Nanobody variants against the exosome exonuclease Rrp6

The target is a segment of Rrp6, an exonuclease of the RNA exosome in Schizosaccharomyces pombe. The site combines helical surface with neighbouring loops.

Target sequence: GREALMIYRALHDWRDSVARKEDESVRYVLPNRLLIAIAASKPVEAADVFSISKQLTPIARMYVEDIVKVVQEAEKLYNEQ

Starting nanobody sequence: EVKLVESGGGLVQPGGSLRLSCAASGFTFDDYAMGWYRQTPGKQRDLVADITSGGFTFYGDSVKGRFTISRDNTKNTVYLQMNSLKPEDTAVYYCAASKHWYGEDYDYWGQGTQVTVSS

Structure prediction before any mutation:
């Protein structure tokens, strides 16, 4: 839906910024399929991200709290429209 | 030794159904994403369906609404239910497994099972 697309866009932009910061490929930060699954599931805490996939990349695991924050901020923005 | 063994392929008429199974051994099944890919002679392997270790699913555009991927972690098995089969679905179907799921990078592949849809 539209909310999931907003979350997807926010995660995509966040992933790009982390990839540049860490000098890594975007796939290594967060694979596309996981990005899509996260946008659809709308995690509220890190445990929710691990319920989608038990094994995150090392970078995704390092930034799992940021992933949750990005999702929550995108949800808040969507709800304030 | 890691093994992925597909079964359930065969010959079916257009509009028919088949259920593919892939029995996995040699790794911790619960930790892996699983998928089904297919290939016809002279073409690249195409995604049919993927399922994360937590059960989230993805489908190729040509099979959405007709095929369903599922997994049974107690039996270390992934399934592909194929309904409303078309001649275009004729291919060798491969089971695949990936622990980290770096996009299209899969760690293990099965030998494949032939599916033929013929009028």
């Amino acid at each position: 839906g539209r909310e999931a697309l907003m979350i997807y866009r926010a995660l995509h932009d966040w992933r790009d910024s982390v990839a540049r910061k860490e000098d890594e490929s975007v796939r290594y930060v967060l694979p596309n399929r996981l990005l899509i699954a996260i946008a659809a599931s709308k995690p509220v805490e890190a445990a929710d991200v691990f319920s989608i996939s038990k094994q995150l990349t090392p970078i995704a695991r390092m930034y799992v709290e940021d992933i949750v924050k990005v999702v929550q901020e995108a949800e808040k923005l969507y709800n304030e429209q | 030794e890691v093994k992925l063994v597909e079964s359930g392929g065969g010959l079916v008429q257009p509009g028919g159904s088949l259920r593919l199974s892939c029995a996995a051994s040699g790794f911790t099944f619960d930790d892996y994403a699983m998928g089904w890919y297919r290939q016809t002679p002279g073409k690249q392997r195409d995604l049919v369906a993927d399922i994360t270790s937590g059960g989230f699913t993805f489908y190729g555009d040509s099979v959405k609404g007709r095929f369903t991927i599922s997994r049974d972690n107690t039996k270390n098995t992934v399934y592909l239910q194929m309904n409303s089969l078309k001649p275009e679905d004729t291919a060798v179907y491969y089971c695949a497994a990936s622990k980290h799921w770096y996009g299209e990078d899969y760690d293990y592949w099965g030998q494949g099972t032939q599916v033929t849809v013929s009028s």

Residues are numbered sequentially along each chain, not by an antibody scheme. The target's helices contribute Arg27, Tyr28, Arg33, Leu34, Ala37 and Ile52, among others, and its loops supply Pro31 and the stretch from Ser53 to Thr57. All structures and binding outcomes here come from computation, not from measurement. Each step mutates the parent, meaning the best design so far.

The first step changes binder Ser53 to Thr, in CDR2, and predicted affinity probably falls. Serine donates or accepts a hydrogen bond at the backbone of target Lys54. Threonine's extra methyl group may crowd that spot, but the variant cannot be placed reliably. Serine stays.

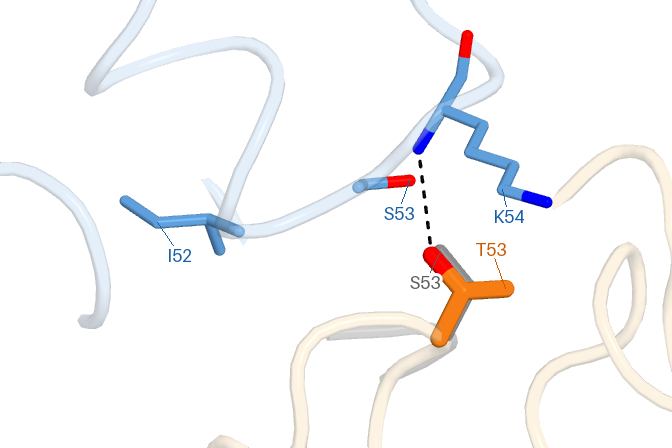
Binder Ser53 to Thr, with the old side chain gray, the new one orange, and target Ile52, Ser53 and Lys54 blue. In every panel, a dashed line is a polar contact in that particular model; a bond that most other predictions lack is treated as absent in the text.

In CDR3, binder Trp101 to Asp is predicted to weaken binding. Tryptophan lies against target Arg33 and Leu34, while the aspartate's position is uncertain. A small, charged group presumably cannot replace that broad nonpolar contact, and the mutation is dropped.

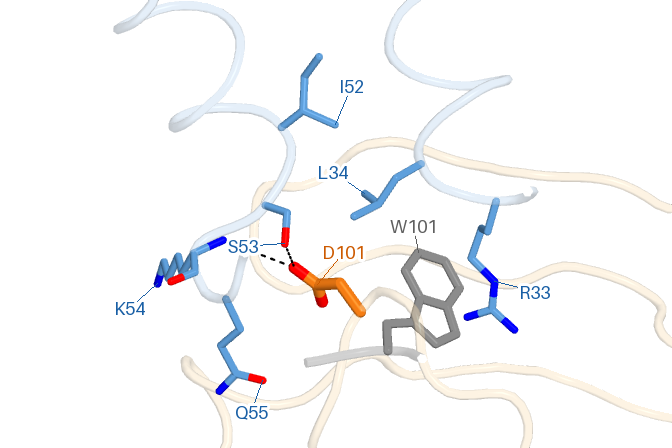
Binder Trp101 to Asp, with target Arg33, Leu34 and Ile52 through Gln55.

Binder Thr52 to Phe is expected to reduce affinity. This CDR2 threonine both touches target Ile52 and hydrogen-bonds to its backbone. No dependable arrangement emerges for phenylalanine, which lacks the hydroxyl and may be too bulky. The parent is unchanged.

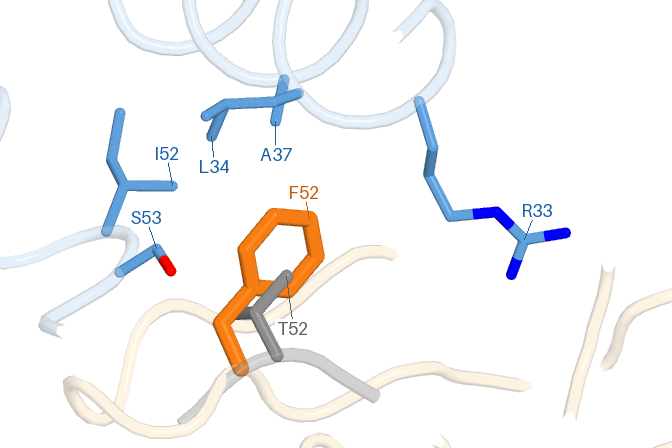
Binder Thr52 to Phe, with target Arg33, Leu34, Ala37 and Ile52.

Binder Trp101 to Phe is predicted to strengthen binding. The smaller ring leaves target Arg33 and Leu34 for Arg27, Tyr28 and Thr57. Its neighbours adjust too: binder Tyr102 trades target Tyr28 for Arg33, and binder Asp105 gains a salt bridge to target Arg27. The benefit may therefore come from a better seating of CDR3 as a whole. This variant becomes the parent.

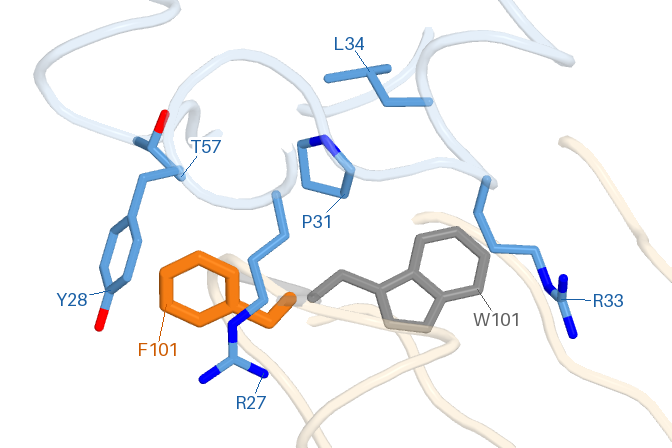
Binder Trp101 to Phe, with target Arg27, Tyr28, Arg33, Leu34 and Thr57.

With binder Phe56 to His, predicted affinity falls sharply. The CDR2 phenylalanine rests on target Ala37 and Ala40, whereas the histidine variant has no trustworthy placement. Alanine side chains offer no hydrogen-bond partners, so a more polar ring is plausibly a poor match. Phe56 is kept.

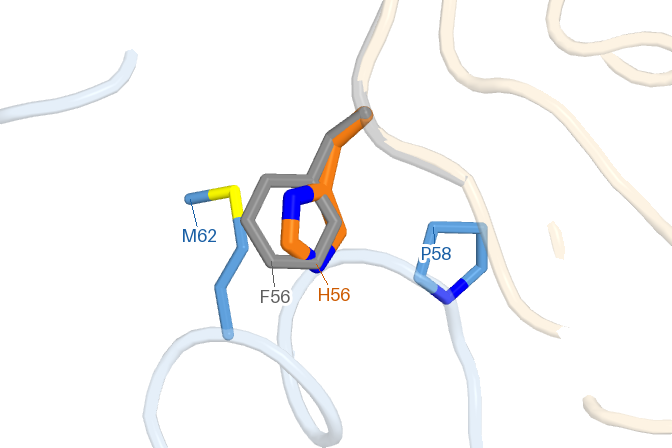
Binder Phe56 to His, with the old binder overlaid on the new pose and target Pro58 and Met62 drawn.

Changing binder Phe101 to Glu is expected to reduce affinity greatly. The ring that met target Arg27, Tyr28 and Thr57 is gone, and the glutamate's contacts cannot be assigned. Together with the aspartate result, this suggests that the position needs nonpolar surface more than negative charge, despite the arginines nearby. Phe101 remains.

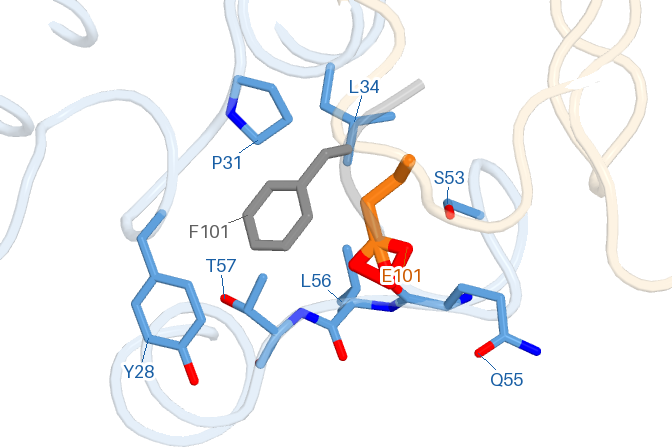
Binder Phe101 to Glu, with target Tyr28, Pro31, Leu34 and Thr57.

The next step pairs binder Lys99 to Met with Tyr102 to Trp, and the variant is predicted to bind better. Methionine lies against target Gln55 as lysine did, but without a charge. Tryptophan keeps tyrosine's contacts with target Arg33 and Leu34 and also reaches target Ser53. Easier burial at 99 or wider coverage at 102 could be responsible, and this step cannot separate them. Both mutations are carried forward.

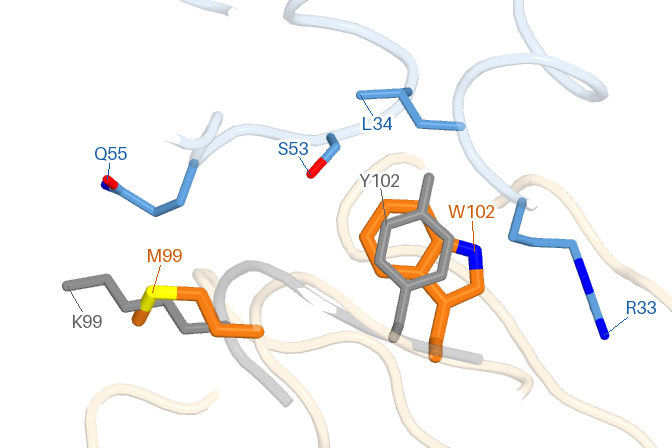
Binder Lys99 to Met and Tyr102 to Trp, with target Arg33, Leu34, Ser53 and Gln55.

Binder His100 to Trp leaves predicted affinity about the same. Histidine sits along target Gln55, Leu56 and Thr57. Tryptophan retains these, reaches target Pro58 and hydrogen-bonds to the Leu56 backbone. The contacts do not explain why these additions bring no gain. The parent keeps histidine.

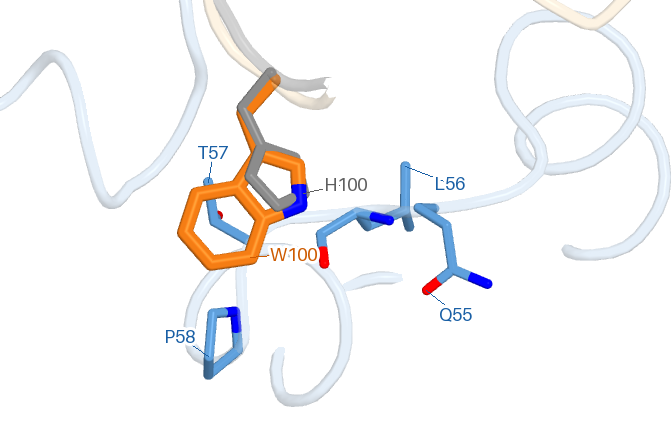
Binder His100 to Trp, with target Gln55, Leu56, Thr57 and Pro58.

Together, binder Met99 to Lys and Gly103 to Ala are predicted to weaken binding severely. In the parent, methionine contacts target Gln55 and glycine only grazes target Arg33; the variant's arrangement is unclear. Glycine permits backbone shapes that alanine resists, which could matter in CDR3, but the restored lysine may share the blame. Neither is adopted.

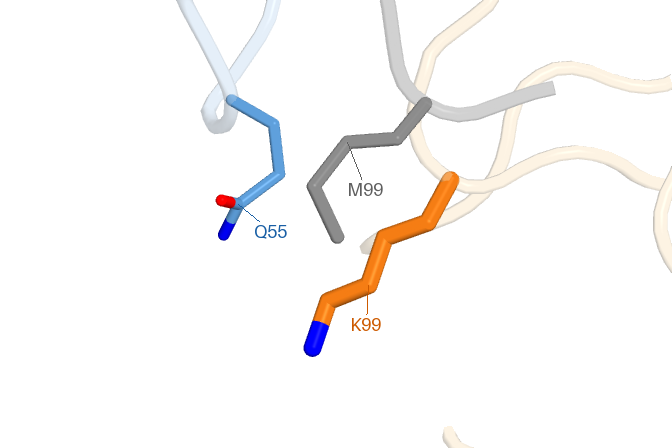
Binder Met99 to Lys, with target Gln55.

Binder Asp105 to Leu is predicted to bind far worse than the parent. Aspartate forms the salt bridge with target Arg27, which leucine cannot make, and the variant finds no convincing fit. The charge pair seems important for holding CDR3 in place, and Asp105 stays.

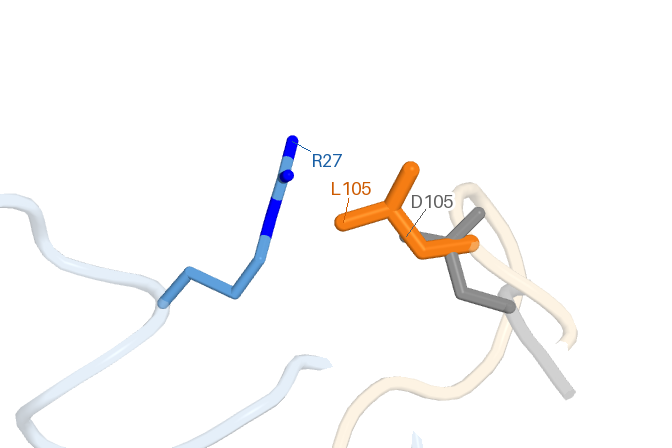
Binder Asp105 to Leu, with target Arg27.

When binder Gly54 to Ala accompanies Met99 to Lys, predicted affinity falls steeply. The parent's glycine makes a backbone-to-backbone hydrogen bond with target Ile52, and its methionine meets target Gln55. Neither replacement can be located with confidence. A methyl group might obstruct the close backbone approach, although its effect is entangled with that of lysine. Both mutations are discarded.

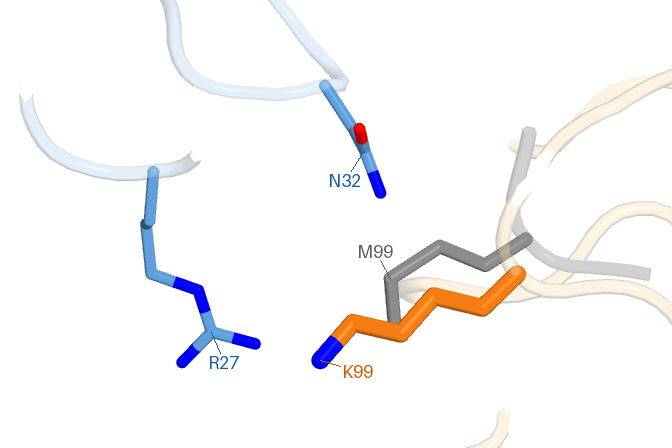
Binder Met99 to Lys, with the old binder overlaid on the new pose and target Arg27 and Asn32 drawn.

Binder His100 to Glu is expected to reduce affinity by a large margin. Glutamate hydrogen-bonds to target Ser53 and the backbone of Gln55 and Leu56, but of histidine's packing partners it keeps only Gln55. Nearby, binder Phe101 gives up target Arg27 and Tyr28 for Arg33, while binder Trp102 moves from Arg33 to target Tyr28 and Thr57. The new hydrogen bonds apparently fail to repay the lost packing and rearranged rings. The parent stands.

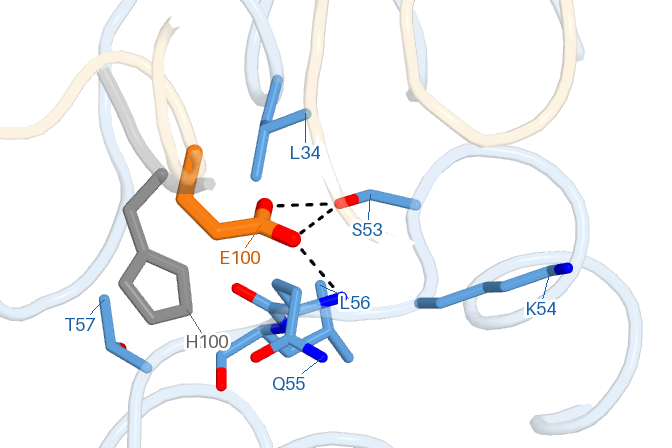
Binder His100 to Glu, with target Leu34 and Ser53 through Thr57.

Binder His100 to Tyr is expected to enhance affinity. Tyrosine covers the same target residues, Gln55, Leu56 and Thr57, and binder Asp31 in CDR1 gains a hydrogen bond to target Gln55. Since tryptophan gave no advantage, the particular fit of the ring probably matters more than sheer size. Tyr100 joins the parent.

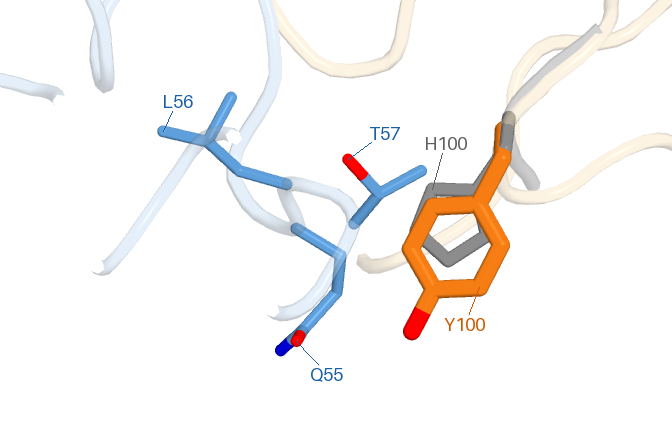
Binder His100 to Tyr, with target Gln55, Leu56 and Thr57.

With binder Trp102 to Gln, predicted affinity falls. Tryptophan spans target Arg33, Leu34 and Ser53, whereas glutamine touches target Tyr28 instead. Binder Tyr37, Leu47 and Asp50 make new contacts with target Arg33, but binder Asp31 loses its hydrogen bond to target Gln55, and binder Phe56 leaves target Ser41 and Ile52. The large ring may thus help position the whole nanobody. Trp102 is retained.

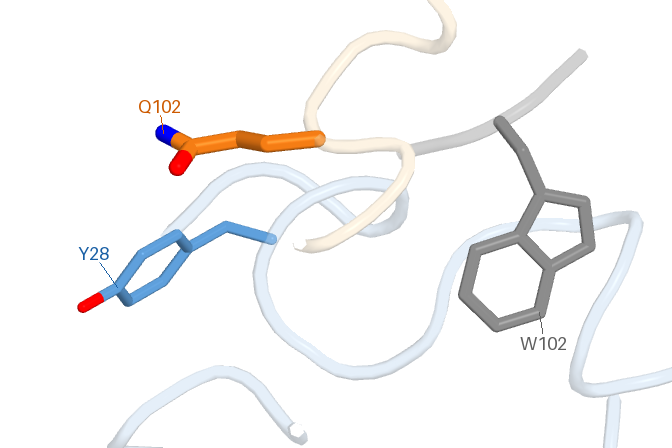
Binder Trp102 to Gln, with the old binder overlaid on the new pose and target Tyr28 drawn.

The best design overall carries Lys99 to Met, His100 to Tyr, Trp101 to Phe and Tyr102 to Trp. It is predicted to bind far better than the starting nanobody, with moderate confidence in the modelled interface.

Final sequence: EVKLVESGGGLVQPGGSLRLSCAASGFTFDDYAMGWYRQTPGKQRDLVADITSGGFTFYGDSVKGRFTISRDNTKNTVYLQMNSLKPEDTAVYYCAASMYFWGEDYDYWGQGTQVTVSS

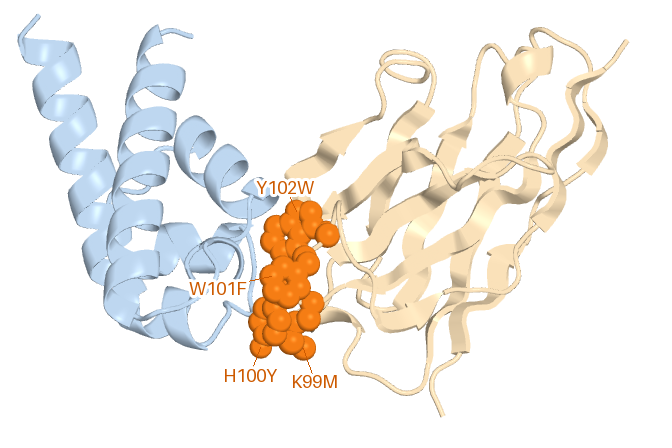
The final complex, with the target pale blue, the binder pale orange and side chains that differ from the start as orange spheres.

Against this target, the predictions favor an aromatic run in CDR3: Tyr100 along the target loop from Gln55 to Thr57, Phe101 against target Arg27, Tyr28, Pro31 and Thr57, and Trp102 over target Arg33, Leu34 and Ser53. Binder Met99 accompanies them beside target Gln55, though it is never tested alone. Acidic side chains suit the places where they form salt bridges, notably binder Asp105 with target Arg27. The model also pairs binder Glu104 with that arginine and binder Asp50 with target Arg33.

In CDR2, the predictions favor keeping the small Thr52, Gly54 and probably Ser53, which hydrogen-bond to the target backbone, along with a nonpolar ring at 56. They argue against acids at binder positions 100 and 101, a bulky ring at 52, more polar replacements at 56 and 102, loss of the charge at 105, and alanine at 54 or 103 combined with lysine at 99.